The target was an (S)-ureidoglycine aminohydrolase cupin domain-containing protein from Pseudomonadota.

Target sequence: MKTRIWSGASSAPPLPIAETNASKNEDQTMTITAFGKYTAPKSTPITADLDGWKPVAGTPSMKTWIENKTADGKFLTGFWEAMPGTYHVTYKADELIHLFEGKVTLTEDGTGKTAQFSAGDSFQIDAGFVGTWKTEERIRKIFAIRIA

Starting minibinder: GLEDMTPDERAKFDDFYPTFSPSLDFIAFMGLGKKAEADHLALAREDALARGLTDSMFDLQVQIYREAAAQ

Folding the sequences together gives this model.
């Protein structure tokens, strides 16, 4: 009987031992950005509804914290909060989502297909989704968006 | 300008600028409008003051942002 042992490929990320010039931080971005806790985001939130989001039922509202943006501006990561209510949404970018809190029902236009997610769930919405986002319980999430 | 700050003031200044400036870029890129920009700047000022920046320091951050965006 033969047993094959797989050694996985690994990257050897740079391991900063210590930053001898601690607090020097002008354009010396580390390759690591800490967001902190989703309950106390570091950035100032955007309080306007995002482009492509139109209220259609109840009184939904949102806050968006952009915690990091890559130098090319095409990869945005951060936190988001939504209060109960329904938006019609048009997705122009891919979005990876993990819910810390809350409940959402997504319904696709045309097909009427639904998906439901709650605290602890992760999912991705691809560009081209058109439908409704019904926040059933206040959502707090982390997101990553890639803009083409 | 920047040279007039104490080291402690400069540290607060540098720490705060990246907490609101990417959102201004996003607001502009997405065309969310002048009201969204004004509302964001008002909230960012409140946050700056809460973190120990002065109004003058925040005014300078906005000036720096706008000069960079005009290029």
């Amino acid at each position: 009987m033969k047993t094959r042992i797989w050694s996985g490929a690994s990257s050897a990320p740079p391991l900063p031992i210590a930053e001898t010039n601690a607090s020097k931080n002008e354009d010396q971005t580390m390759t690591i950005t800490a967001f902190g806790k989703y309950t106390a985001p570091k950035s100032t939130p955007i309080t306007a509804d995002l482009d492509g989001w139109k209220p259609v039922a109840g009184t939904p509202s949102m806050k968006t914290w952009i915690e990091n943006k890559t130098a090319d501006g095409k990869f945005l990561t951060g936190f988001w909060e939504a209060m109960p209510g329904t938006y019609h949404v048009t997705y122009k970018a891919d979005e990876l989502i993990h819910l810390f809190e809350g409940k959402v029902t997504l319904t696709e236009d045309g097909t009427g297909k639904t998906a439901q997610f709650s605290a602890g769930d992760s999912f991705q919405i691809d560009a081209g989704f058109v439908g409704t986002w019904k926040t059933e319980e206040r959502i707090r999430k982390i997101f990553a968006i890639r803009i083409a | 300008g920047l040279e007039d700050m104490t080291p402690d003031e400069r540290a607060k200044f540098d720490d705060f600028y990246p907490t609101f400036s990417p959102s201004l870029d996003f607001i502009a890129f997405m065309g969310l409008g002048k009201k969204a920009e004004a509302d964001h700047l008002a909230l960012a000022r409140e946050d700056a003051l809460a973190r120990g920046l002065t109004d003058s320091m925040f005014d300078l951050q906005v000036q720096i942002y706008r000069e960079a965006a005009a290029q």

Nothing was tested at the bench, so every structure and every effect on binding is a model's prediction.

## Asp14 and Ser23

The first mutant changed the binder's aspartate 14 to asparagine and serine 23 to aspartate, and was predicted to bind far more weakly. No reliable complex emerged. Asp14 had made no lasting contact, while Ser23 had rested against the target's Ile46. A charge beside that greasy side chain may have been costly, though neither edit was tested alone.

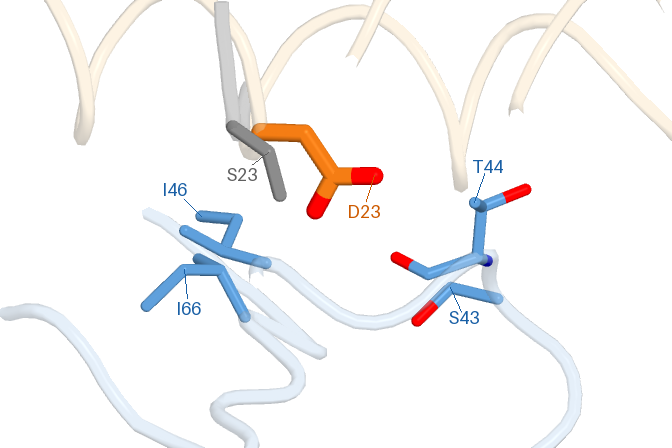
Serine 23 to aspartate near the target's Thr44 and Ile46, with the old side chain gray, the new one orange and target residues blue. These views use one predicted model apiece and draw its polar contacts as dashes; the text goes by what most predictions agree on, which may be fewer bonds.

## Asp25 and Arg51

Changing aspartate 25 to threonine and arginine 51 to tyrosine was computed to be strongly unfavorable. Asp25 had formed a salt bridge with the target's Lys69, and Arg51 a hydrogen bond to the backbone of its Lys42. Threonine cannot supply that negative charge, a possible reason the binder found no convincing position.

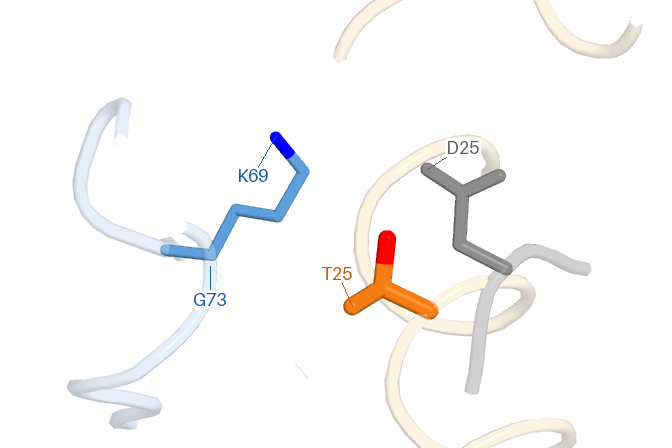
Aspartate 25 to threonine, with the target's Lys69 and Gly73.

## Leu32 and Leu43

Leucine 32 to arginine, paired with leucine 43 to isoleucine, was predicted to diminish binding sharply. From a binder loop, Leu32 had touched the target's Leu50 and Asp51, while Leu43 on the second helix had met its Thr44 and Pro45. Either edit could have spoiled this packing, but the modelled complex was too uncertain to tell.

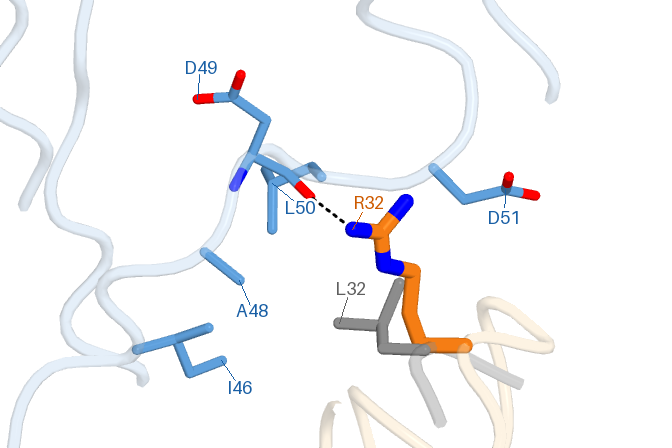
Leucine 32 to arginine, by the target's Leu50 and Asp51.

## Arg51

Arginine 51 to proline was predicted to be neutral. The hydrogen bond to the target's Lys42 backbone disappeared and the binder shifted, suggesting that this bond was dispensable. The starting design remained the current lead.

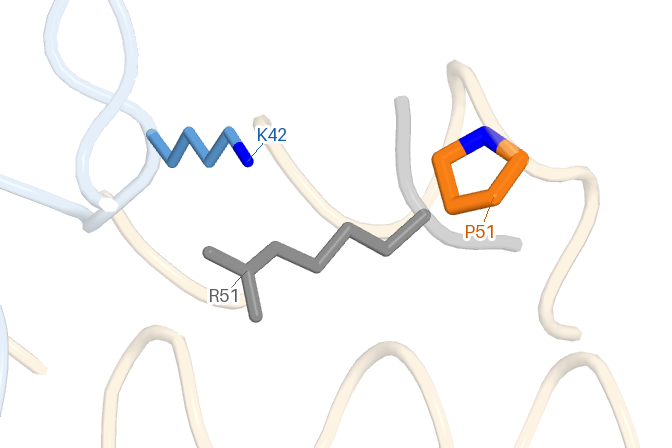
Arginine 51 to proline, with the target's Lys42.

## Ala44 and Asp47

A mutant with alanine 44 to leucine and aspartate 47 to tyrosine was predicted to bind much more weakly. Both original residues had met the target's Thr44, the alanine by packing and the aspartate through a hydrogen bond. The larger replacements may have crowded it, although there was no dependable structure to inspect.

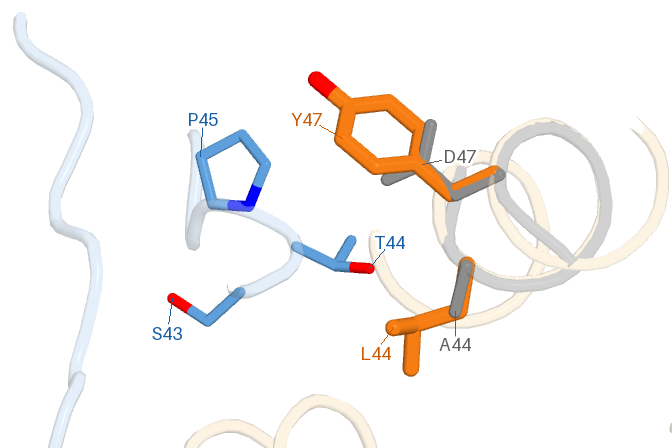
Alanine 44 to leucine and aspartate 47 to tyrosine, overlaid on the earlier pose by the target's Ser43, Thr44 and Pro45.

## Pro22 and Ala48

Proline 22 to alanine, together with alanine 48 to phenylalanine, was predicted to boost binding greatly, and the mutant became the current lead. Pro22 had only grazed the target's Ile66 and Lys69, whereas Ala22 settled against Lys69. Position 48 had no consistent contact before or after.

As the binder shifted, its Asp15 gained a salt bridge with the target's Lys42, and its Thr19 traded a backbone hydrogen bond with the target's Thr44 for packing against Glu67. Proline strains helices, so removing it may have helped the first helix seat itself, but the two edits could not be separated.

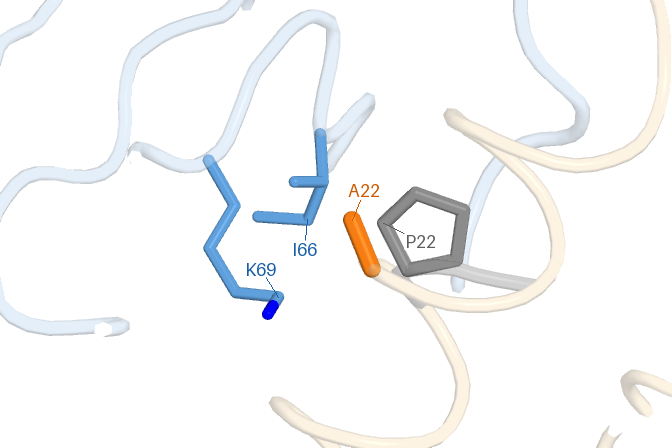
Proline 22 to alanine, with the target's Ile66 and Lys69.

## Phe29

Phenylalanine 29 to tyrosine was computed to make little difference and was not kept. Despite a shift in pose, either ring leaned on the target's Ile147, and the added hydroxyl found no new partner.

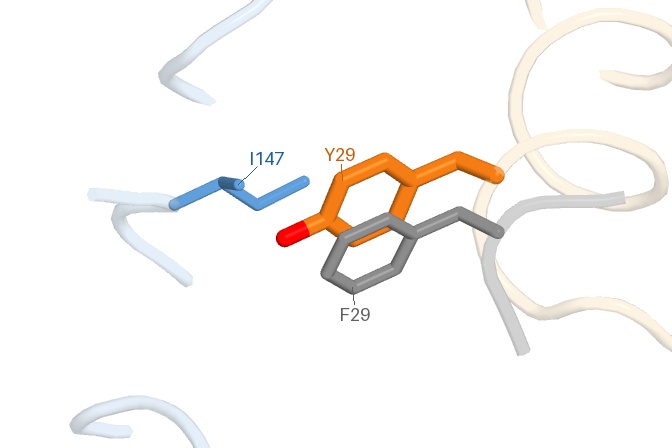
Phenylalanine 29 to tyrosine, beside the target's Ile147.

## Asp25

Aspartate 25 to valine was predicted to be highly deleterious. Valine still touched the target's Lys69 but could not form the salt bridge. The binder moved, its Leu43 and Ala44 leaving the target's Thr44 region while its Tyr17 and Tyr65 met the target's Ile17 and Leu15, respectively. This lone edit suggested that the charge pair helped hold the binder in place.

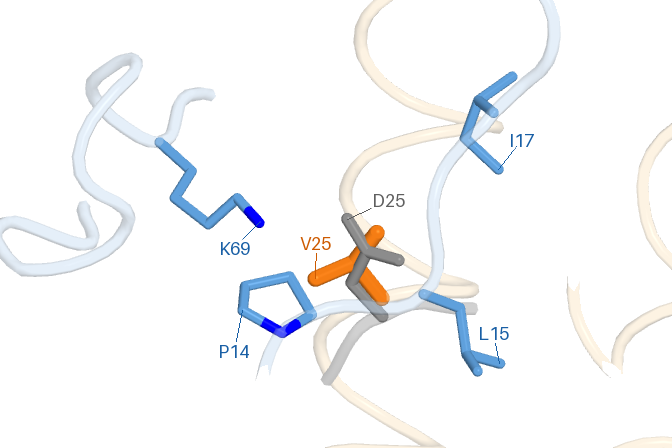
Aspartate 25 to valine, with the old binder overlaid on the new pose near the target's Leu15, Ile17 and Lys69.

## Phe29 and Asp55

Phenylalanine 29 to glutamate and aspartate 55 to asparagine were together predicted to be beneficial, giving a new current lead. The pose shifted and position 29 lost its contact with the target's Ile147. Position 55, on the third helix, had no stable partner in either form. These contacts did not explain the gain.

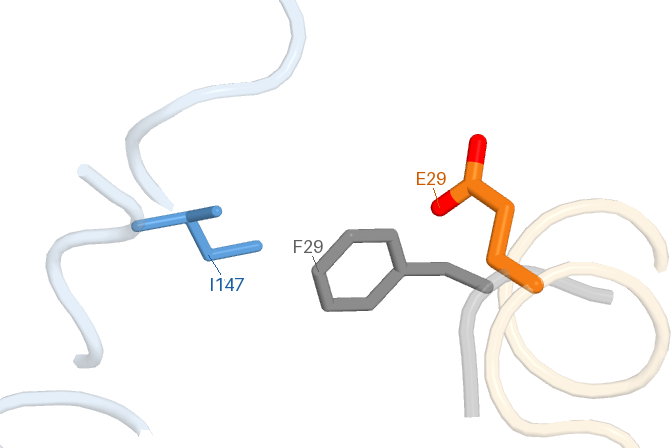
Phenylalanine 29 to glutamate, with the target's Ile147.

## Asp25 and Ala44

Combining aspartate 25 to tryptophan with alanine 44 to threonine was computed to be very unfavorable. The binder changed position, losing both the salt bridge to the target's Lys69 and the packing against its Thr44. Neither new residue found a lasting partner. The result again fitted a need for negative charge at 25, though the second edit may have contributed.

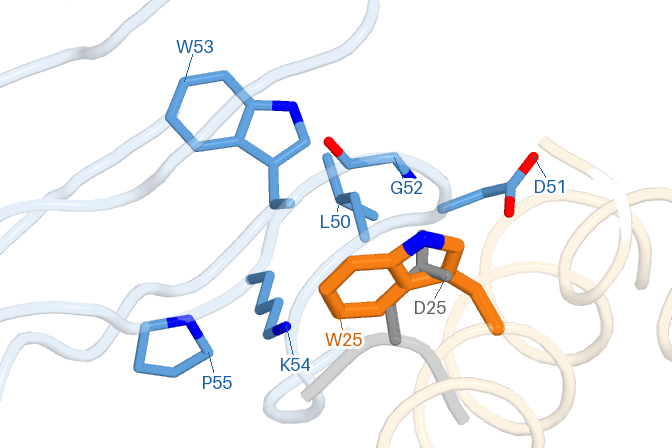
Aspartate 25 to tryptophan, with the old binder overlaid on the new pose by the target's Leu50 through Pro55.

## Ala11

Alanine 11 to arginine was predicted to leave binding about the same. Where alanine had made no regular contact, arginine reached the target's Glu26 to form a salt bridge. Such pairs can gain little when they compete with water, and the edit was not carried forward.

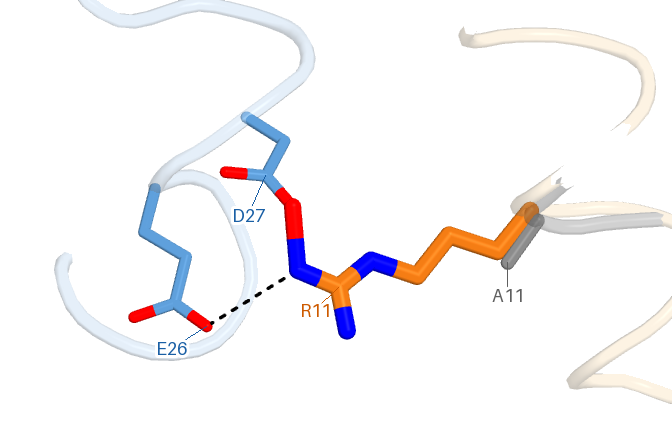
Arginine replacing alanine 11, near the target's Glu26 and Asp27.

## Arg51 again

Arginine 51 to histidine was predicted to diminish binding severely. In the current lead, Arg51 only brushed the target's Lys42; histidine made no persistent contact, and the binder moved. So small a lost contact did not explain the drop, especially as proline had been tolerated here in the starting design.

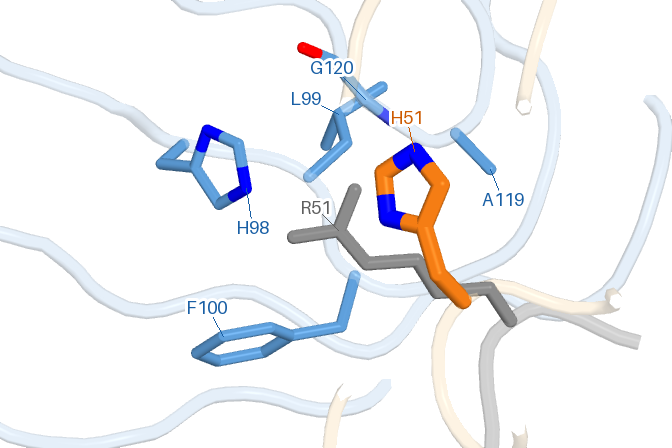
Arginine 51 to histidine, with the old binder overlaid on the new pose near the target's His98, Leu99 and Phe100.

## Met30

Methionine 30 to glutamine was predicted to boost binding, and this mutant took over as the current lead. Methionine had simply lain against the target's Asp51. Glutamine kept that contact and added a hydrogen bond to its backbone, although the binder's Leu32 stopped touching Asp51. An amide of similar length probably suited this polar part of the target's loop better.

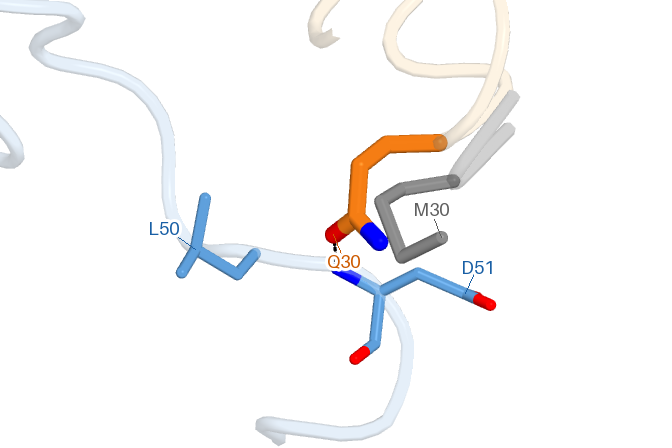
Methionine 30 to glutamine, with the target's Leu50 and Asp51.

## Phe26

Phenylalanine 26 to tyrosine was predicted to be neutral and was left behind. The pose shifted, but both rings nestled among the target's Ile46, Leu50, Ile66 and Leu76. That hydrophobic patch seemed to accept either aromatic side chain without rewarding the hydroxyl.

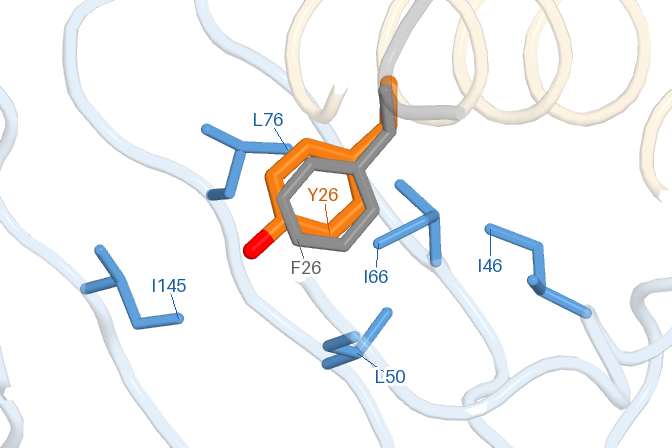
Phenylalanine 26 to tyrosine, among the target's Ile46, Leu50, Ile66 and Leu76.

## Phe16 and Gln30

Phenylalanine 16 to arginine plus glutamine 30 to aspartate was predicted to be strongly deleterious, and no trustworthy complex was modelled. Phe16 had only skimmed the target's Thr44. Aspartate at 30 is shorter than glutamine, lacks its hydrogen bond donor and could repel the target's Asp51, though the arginine may also have been responsible.

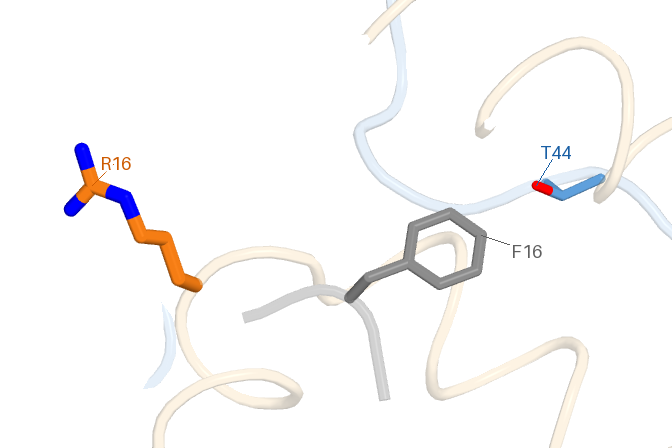
Phenylalanine 16 to arginine, overlaid on the earlier pose near the target's Thr44.

## Ile27

With isoleucine 27 to phenylalanine, the binder was predicted to bind far more weakly. The ring still met the target's Ile46, but the binder's Ser23 lost its contact there. Renewed packing of the binder's Leu43 against the target's Thr44 and Pro45 did not compensate. The ring may have been too bulky for a close fit around Ile46.

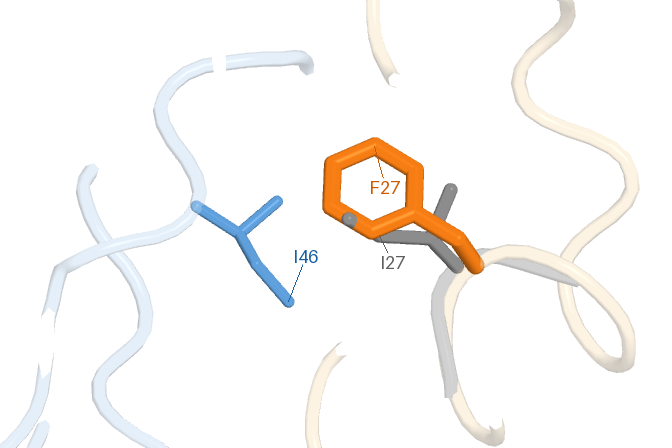
Isoleucine 27 to phenylalanine, with the target's Ile46.

## Glu29

Glutamate 29 to alanine was computed to be neutral, leaving the current lead in place. The pose shifted, and neither residue held a contact with the target. The earlier gain therefore probably did not depend on glutamate's charge.

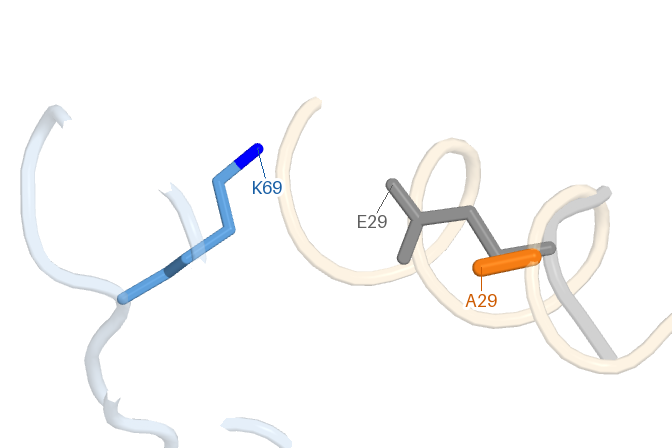
Glutamate 29 to alanine, with the target's Lys69.

## What this target wants

The best design overall carried proline 22 to alanine, phenylalanine 29 to glutamate, methionine 30 to glutamine, alanine 48 to phenylalanine and aspartate 55 to asparagine. It was predicted to bind far more tightly than the start, with a confidently modelled interface.

Final sequence: GLEDMTPDERAKFDDFYPTFSASLDFIAEQGLGKKAEADHLALAREDFLARGLTNSMFDLQVQIYREAAAQ

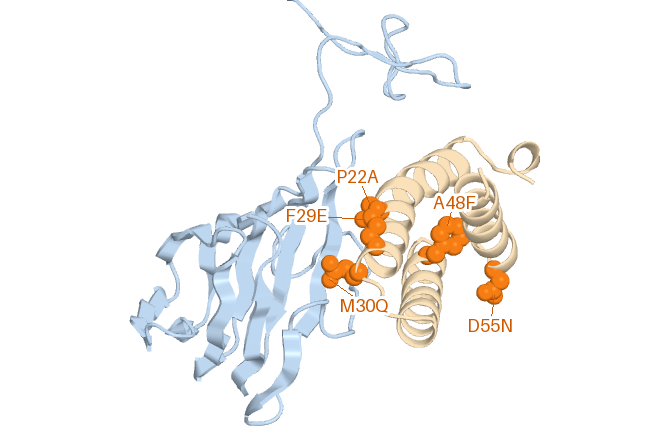
The final complex, with the target pale blue, the binder pale orange and side chains that differ from the start as orange spheres.

The predictions favored a first helix with an aromatic ring at 26 against the target's Ile46, Leu50, Ile66 and Leu76, supported by compact Ser23 and Ile27 at the target's Ile46 and by Leu32 at its Leu50. They also favored aspartate at 25 and neighboring Ala22 facing the target's Lys69, and glutamine at 30 bonding to the backbone of its Asp51. The binder's Thr19 met the target's Ser43 and Glu67, while its His40, small Ala44 and hydrogen-bonding Asp47 gathered around the target's Thr44. Position 29 tolerated varied side chains.

The predictions argued most clearly against losing the charge at 25, a bulky ring at 27 and histidine at 51. Less certainly, since these came from paired edits, they discouraged aspartate at 23 or 30, arginine at 32 and larger side chains at 44 and 47.